Varying a minibinder against a Sphingomonas OsmC family protein

The starting design was a 90-residue minibinder that rested its second and third helices mainly against loops of the target, an OsmC family protein from Sphingomonas.

Target sequence: MIRTLHEEPAPASAQTAGETAVAEATGEGLYQVRVRTGGHSFLMDEPIDYGGLATGPNPFDLLRAALGACTLMTMKLYAQRKGWTLDRLRVHVTHSKGSAGARDRFDRVIELGDVTEEQREGLLRIAQRCPVHLLLDRGADVTVSLADAAVAA

Starting binder sequence: SSPASRAEAEALYVEVSALFAEVKRLAKGLAQVPDEEDRENRQLIFRRAIKFYRKIEAKRASGDVAGAVKILKRGRRFYKAVIAIFRRPN

Predicted starting complex, target first:
């Protein structure tokens, strides 16, 4: 019976329950924020040079981290499905602001251990298919609204 | 660098050093903070305060007087904020 329950349209609240991120000011310093997402809790902040307390990564630190982690996870899953062993894998991500109407740029440099040419080619190809890469390349609709006073959520 | 800039850097360094000394004094009480998350947050802030002071010292040692003034002004703001946090009642 579990199969039929999974095929029903999930309620909107159930579909977003475990995937909602909540960011809330801690009240410490100008920028410190506690983020709760995916059952985890951590601090974000800004560098001291920008008036923060440097108690956590800033938003673009996490954007680069999300792309890097997604790339690495995608490559590991691909290697696992191929029966390949990849214990030494590191993804370095940089970001450059676009100017004069140009798009922002994300660059990844991937450290691989000893791999065959087939493995290298396949891994580089799949790195470009990670979900965060595809999202950033495609773009997204981004909206904002205020919660109703009668519904604090 | 101008003599006025060097005098400013020296005055700021005296002020920032005193603020950091107060941060270190208040940090001796951080283990007494009863709430675990608050305690861990204050301890993290203290580690950042130490690291930033090392950057200030390195900038002063570099001979870059304008850069030293800039980092010291940021340090003054930062250490005043840290002191306010560490003085908050638990």
């Amino acid at each position: 019976m579990i199969r039929t329950l999974h095929e029903e349209p999930a309620p909107a609240s159930a579909q977003t329950a475990g995937e909602t991120a909540v960011a809330e000011a801690t009240g410490e310093g100008l920028y410190q924020v506690r983020v709760r997402t995916g059952g985890h809790s951590f601090l974000m902040d800004e560098p001291i040079d920008y008036g923060g307390l440097a108690t956590g990564p800033n938003p673009f630190d996490l954007l680069r981290a999300a792309l890097g982690a997604c790339t690495l996870m995608t490559m590991k899953l691909y290697a696992q499905r191929k029966g390949w062993t990849l214990d030494r894998l590191r993804v370095h991500v940089t970001h450059s602001k676009g100017s004069a109407g140009a798009r922002d740029r994300f660059d990844r440099v991937i450290e691989l251990g000893d791999v065959t040419e087939e493995q290298r080619e396949g891994l580089l190809r799949i790195a470009q298919r990670c979900p965060v890469h595809l999202l950033l390349d495609r773009g997204a609709d981004v909206t904002v609204s205020l919660a109703d006073a009668a519904v604090a959520a | 660098s101008s003599p006025a800039s060097r005098a400013e850097a020296e005055a700021l360094y005296v002020e920032v050093s005193a603020l950091f000394a107060e941060v270190k004094r208040l940090a001796k009480g951080l283990a007494q903070v009863p709430d675990e998350e608050d305690r861990e947050n204050r301890q993290l802030i203290f580690r950042r305060a130490i690291k930033f002071y090392r950057k200030i010292e390195a900038k002063r040692a570099s001979g870059d007087v304008a850069g030293a003034v800039k980092i010291l002004k940021r340090g003054r703001r930062f250490y005043k904020a840290v002191i306010a946090i560490f003085r908050r009642p638990n």

On helix 2, binder L44 and I45 lay against target T55, and F52 against target I48, while N41 hydrogen-bonded to target Q32 and R48 to the backbone of target A54. On helix 3, R74 and R77 reached target D49 and I48, and F78 and I85 shared target L53. Just beyond that helix, R88 paired with target E28.

All structures and effects on binding were computed predictions, not measurements. Each trial added mutations to the best design so far, called the template, and was compared with it.

Trial 1 combined L44→I with I85→V, and predicted affinity decreased sharply. In the template, L44 touched target T55, and I85 touched target E28 and L53. Both mutations kept hydrophobic character, which suggests that shape or reach mattered at one or both sites, but the variant could not be placed reliably on the target.

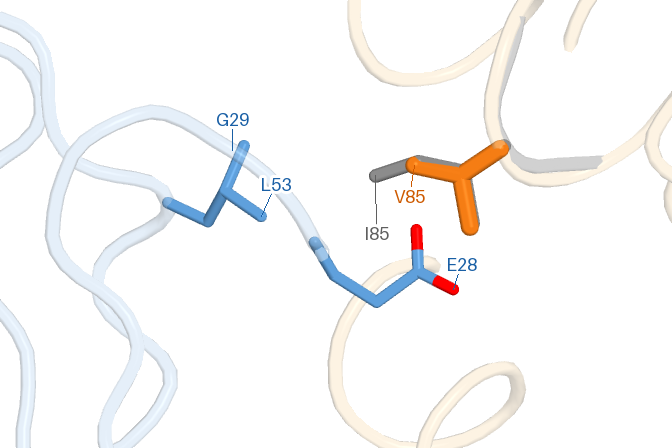
I85→V with the variant laid onto the template's pose, showing the old side chain in gray, the new one in orange, and target E28, G29 and L53 in blue. The close-ups each come from a single predicted structure, whose polar contacts are dashed; the text goes by what most predictions agree on, which may be fewer bonds.

In trial 2, E37→D and L44→Y were predicted to destabilize the complex greatly. Binder E37 had only grazed target R34 and R36, and aspartate is shorter still. Tyrosine may have been too bulky beside target T55, although no dependable pose emerged to show this.

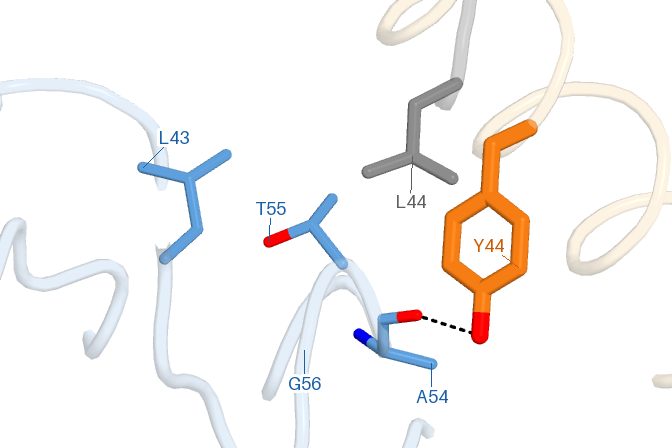
L44→Y beside target L43, A54, T55 and G56.

Trial 3 introduced N41→S, F46→Y, F52→L and I85→L, and predicted binding was much weaker. Binder F46 had no lasting contact, but the other positions had engaged target Q32, I48, E28 and L53. With the new docking uncertain, the loss could not be traced to any one mutation.

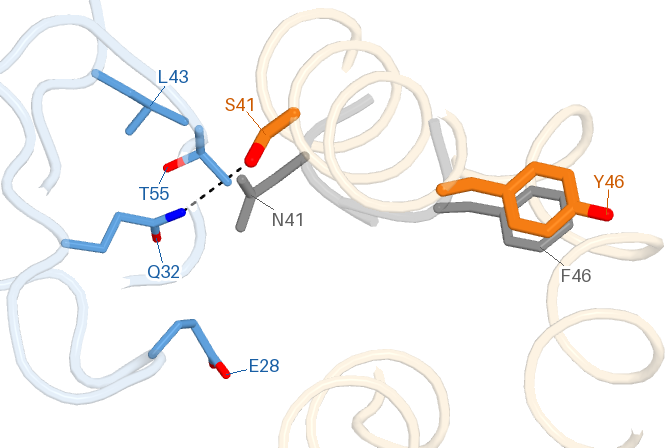
N41→S and F46→Y with target E28, Q32, L43 and T55.

With L44→R and R88→S in trial 4, predicted affinity decreased. A charged residue replaced the leucine against target T55, and serine could not reproduce the salt bridge from R88 to target E28. Either might have contributed, but the variant's placement was unresolved.

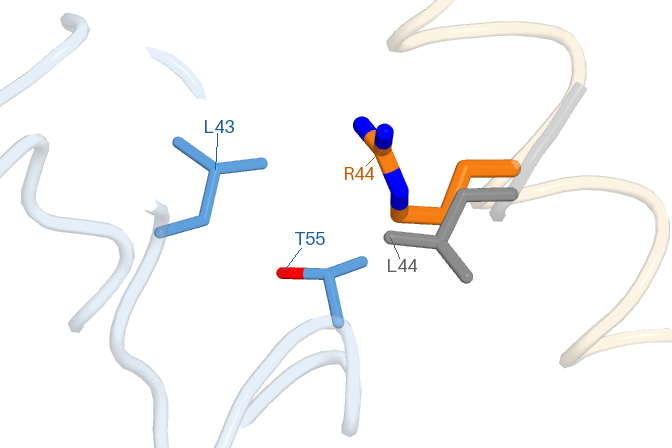
L44→R near target L43 and T55.

Trial 5 paired L44→F with F52→W and gave far weaker predicted binding. Both mutations enlarged helix 2 side chains that already met the target, at T55 and I48 respectively. Crowding is a plausible cause, though there was no trustworthy structure in which to check it.

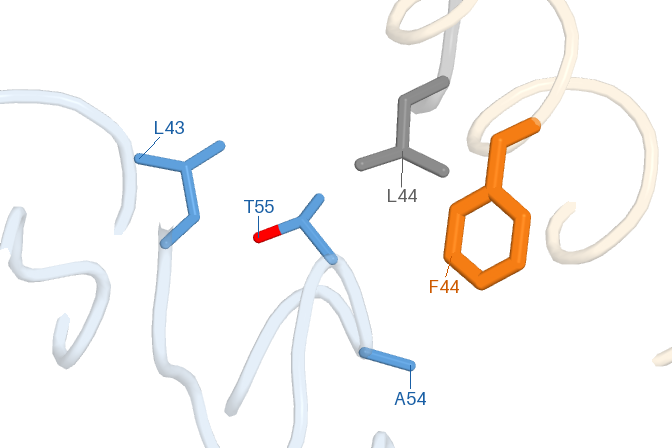
L44→F alongside target L43, A54 and T55.

Trial 6 made D38→K and R74→I, and predicted affinity increased. Position 38 had no persistent contact before or after. R74 had formed a salt bridge and a backbone hydrogen bond with target D49, whereas I74 nestled against target I48 and D49. Elsewhere, binder E37 and R42 gained salt bridges to target R36 and E28, and R88 bonded to the backbone of target G27. Nonpolar packing and these new links may have outweighed the lost charge pair. Both mutations entered the template.

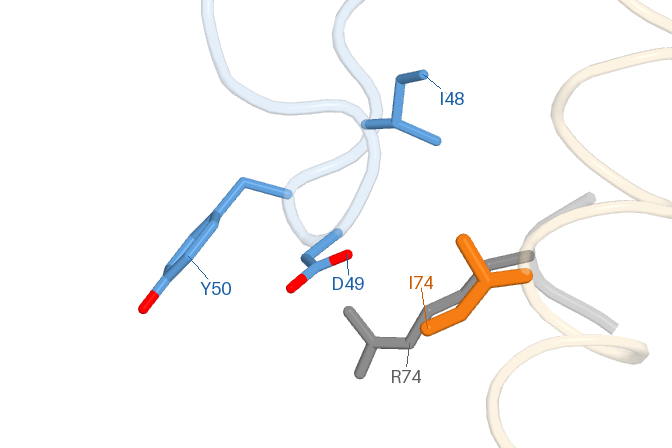
R74→I with target I48, D49 and Y50.

In trial 7, N41→T and I85→K made predicted binding much weaker. Threonine put a branched side chain where N41 had bonded to target Q32, and lysine brought charge to a site beside the hydrophobic target L53. Lysine might in principle have paired with target E28, but no reliable arrangement was found.

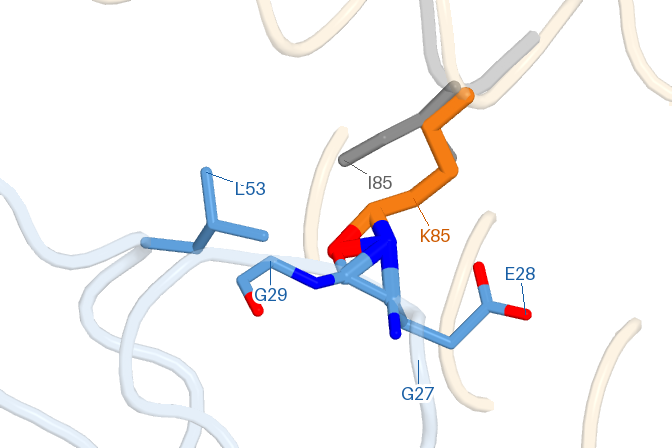
I85→K near target G27, E28, G29 and L53.

The mutations of trial 8, N41→S and A81→Q, were predicted to stabilize the complex. Serine preserved the hydrogen bond to target Q32. Where A81 had made no regular contact, glutamine reached the backbone of target L30 and G51 with hydrogen bonds and lay against target L53. Binder R77 also gained a bond to the backbone of target D49. The added reach offers an explanation, although neither mutation was tested alone. Both were carried forward.

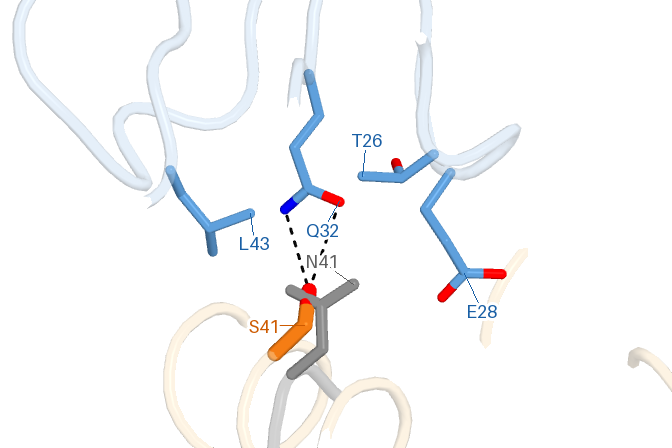
N41→S among target T26, E28, Q32 and L43.

Trial 9 tested E37→L with S41→I, and predicted affinity decreased steeply. L37 still touched target R34 but lacked the salt bridges to R34 and R36. I41 exchanged the hydrogen bond to target Q32 for packing against target T26, E28 and L43. Nonpolar contact apparently could not replace the polar pairings in this region.

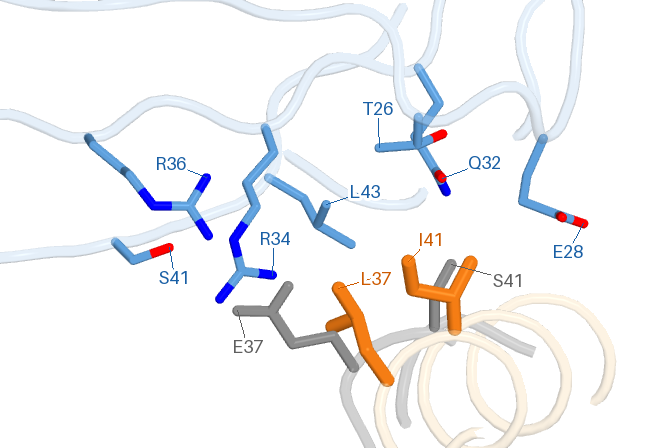
S41→I and E37→L with target T26, E28, Q32, R34, R36 and L43.

Trial 10 brought E37→R and R48→M, and predicted binding was weaker. R37 placed a positive charge close to target R34 and R36, probably turning attraction into repulsion. M48 stayed against target A54 without hydrogen-bonding to its backbone, and binder R77 lost its bond to target D49.

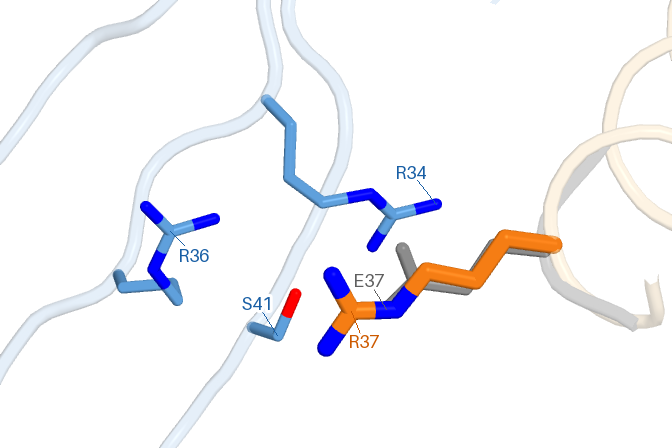
E37→R facing target R34, R36 and S41.

In trial 11, F78→W and R88→S were predicted to destabilize the complex severely. F78 had spanned target I48 and L53, but tryptophan met only I48. Serine gave up the links from R88 to target G27 and E28. Although binder K38 now touched target E28, I74 lost its packing and R77 its bond to target D49, suggesting a disturbance along helix 3.

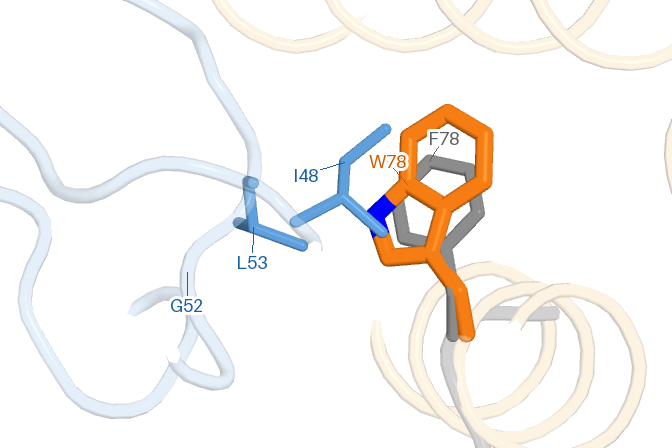
F78→W beside target I48, G52 and L53.

Trial 12 combined R48→N, A66→G, R77→F and R88→Q, and predicted binding was stronger. N48 hydrogen-bonded to the backbone of target L53 as well as A54. F77 traded backbone bonds at target I48 and D49 for contact with target G51, whose lack of a side chain can let a ring approach closely. Q88 only brushed target G27 and E28, position 66 stayed out of contact, and binder E37 gained a hydrogen bond to target S41. A closer fit to the loop may explain the net gain. All four mutations joined the template.

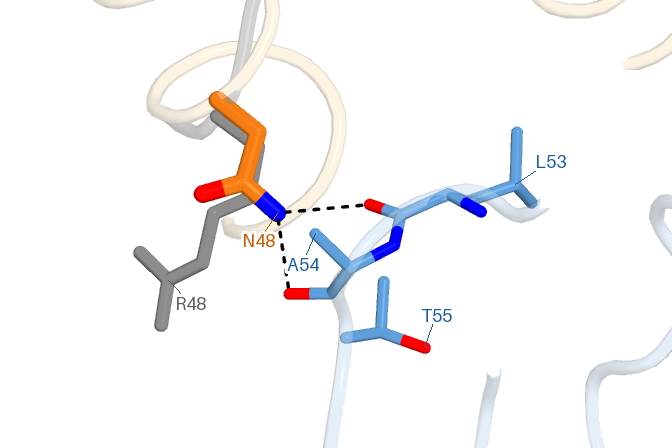
R48→N alongside target L53, A54 and T55.

With K38→E, L44→A, F77→Y and I85→Y in trial 13, predicted affinity decreased greatly. Alanine shortened the side chain at target T55, tyrosines enlarged those at target G51 and L53, and glutamate added a like charge near target E28. Any of these could have hurt, and the pose was too uncertain to distinguish them.

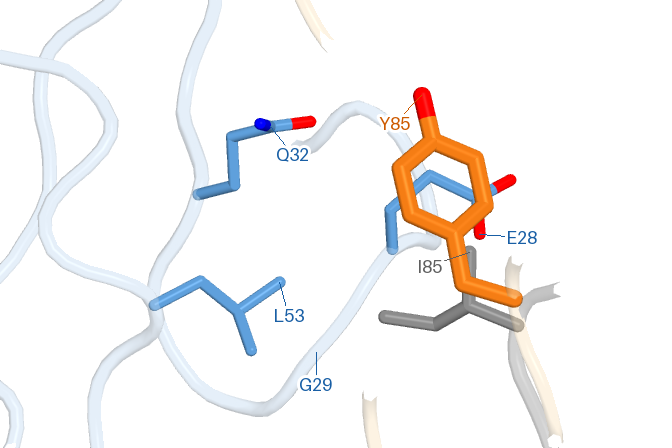
I85→Y with target E28, G29, Q32 and L53.

Trial 14 made F77→R and P89→Q, leaving predicted affinity essentially unchanged. Arginine recovered its bonds to the backbone of target I48 and D49 in place of the ring's contact with G51, while position 89 remained unengaged. The two ways of holding this loop seemed comparable, and the template kept F77 and P89.

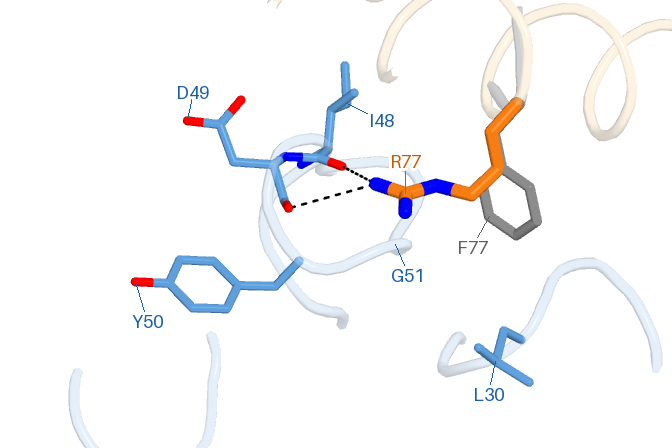
F77→R near target L30, I48, D49, Y50 and G51.

In trial 15, R42→K, I45→Q, Q81→K and I85→R gave far weaker predicted binding. Binder I45, Q81 and I85 had all touched target L53, and R42 had paired with target E28. Surrounding a leucine with more polar and charged groups was probably unfavorable, though the new contacts could not be established.

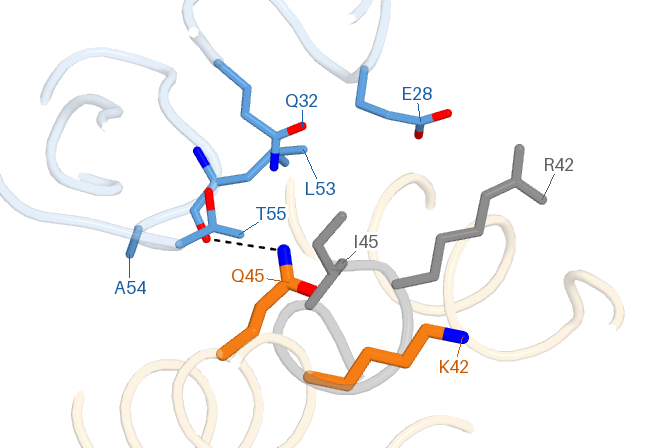
I45→Q and R42→K with target E28, Q32, L53, A54 and T55.

Trial 16 introduced S1→Q, F52→L, I83→V and I85→L, and predicted affinity decreased. Positions 1 and 83 made no sustained contact, and L52 still met target I48. L85 retained target E28 but lost L53. Binder K38 gained contact with target E28, while E37 lost its bond to target S41. Thinner hydrophobic coverage may account for the decline.

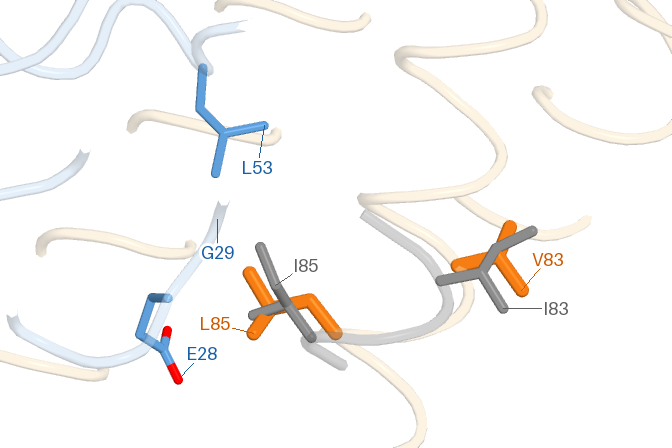
I85→L and I83→V with target E28, G29 and L53.

Together, L44→H, N48→I, F52→V and Q81→I in trial 17 were predicted to destabilize the complex greatly. H44 and the new isoleucine at binder position 48 touched target T55, and I81 touched target L30 and L53, but neither isoleucine side chain could hydrogen-bond to the backbone. V52 scarcely reached target I48, and binder E37 lost its bond to target S41. The remaining packing seemingly did not compensate.

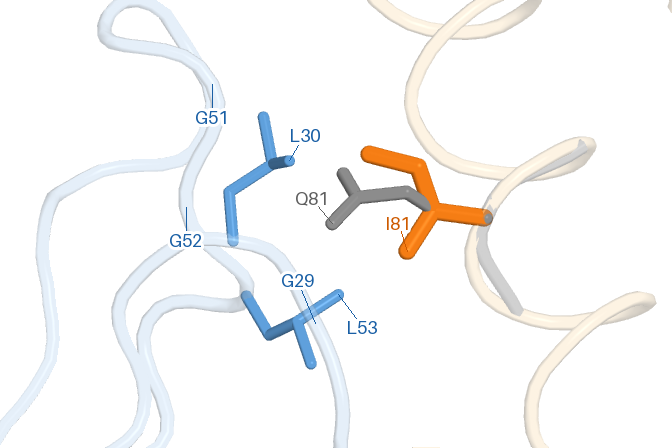
Q81→I among target G29, L30, G51, G52 and L53.

Trial 18 paired L44→Q with F78→W, and predicted binding was much weaker. Q44 remained against target T55, and W78 kept target I48 and L53 while adding a hydrogen bond to the backbone of G52. However, binder F77 and Q81 both lost their hold on target G51, so the larger ring may have displaced its neighbors. The polar residue at 44 may also have contributed.

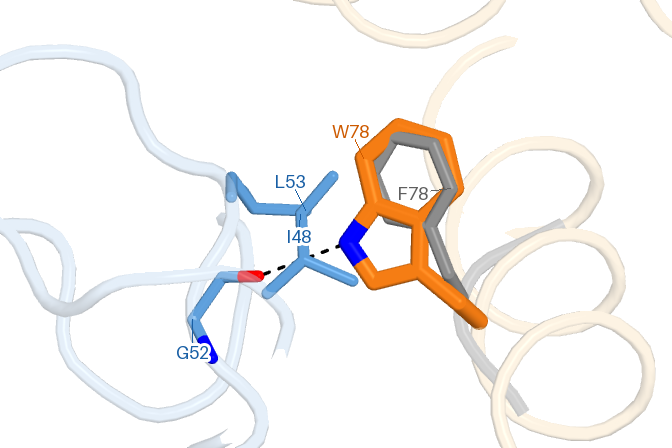
F78→W with target I48, G52 and L53.

The best design was the template from trial 12, with far stronger predicted binding than the start. It carried D38→K, N41→S, R48→N, A66→G, R74→I, R77→F, A81→Q and R88→Q, and its interface was modelled with confidence.

Final binder sequence: SSPASRAEAEALYVEVSALFAEVKRLAKGLAQVPDEEKRESRQLIFRNAIKFYRKIEAKRASGDVGGAVKILKIGRFFYKQVIAIFRQPN

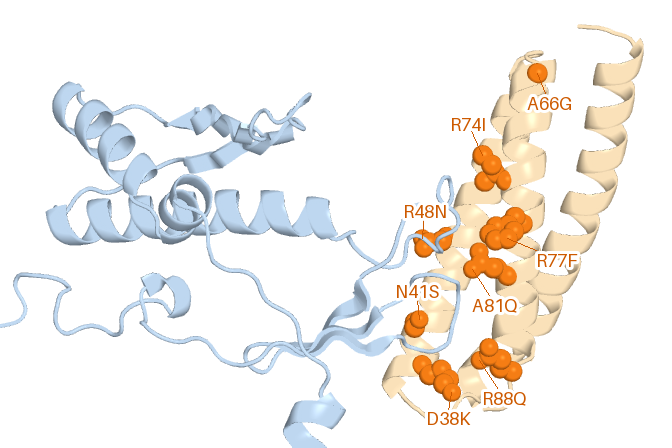
The whole final complex, with the target in pale blue, the binder in pale orange and side chains that differ from the start as orange spheres.

The predictions favored a binder that covered the target loop from I48 to T55 with well-sized hydrophobic side chains: L44 and I45 at target T55, F52, I74 and F78 at target I48, and I45, F78 and I85 at target L53. They also favored amides at binder positions 48 and 81 to bond with the loop backbones, a small polar residue at 41 for target Q32, glutamate at 37 for target R34 and R36, and arginine at 42 for target E28. Binder position 77 accepted phenylalanine or arginine, and the salt bridge from 88 was dispensable in the best design.

The changes to avoid, by these predictions, were replacing binder L44, F52 or I85, enlarging F78 to tryptophan, removing the negative charge at 37, and trading the hydrogen bonds at 41, 48 or 81 for nonpolar contact. Because the mutations always came in groups, these preferences describe patterns across variants rather than isolated effects.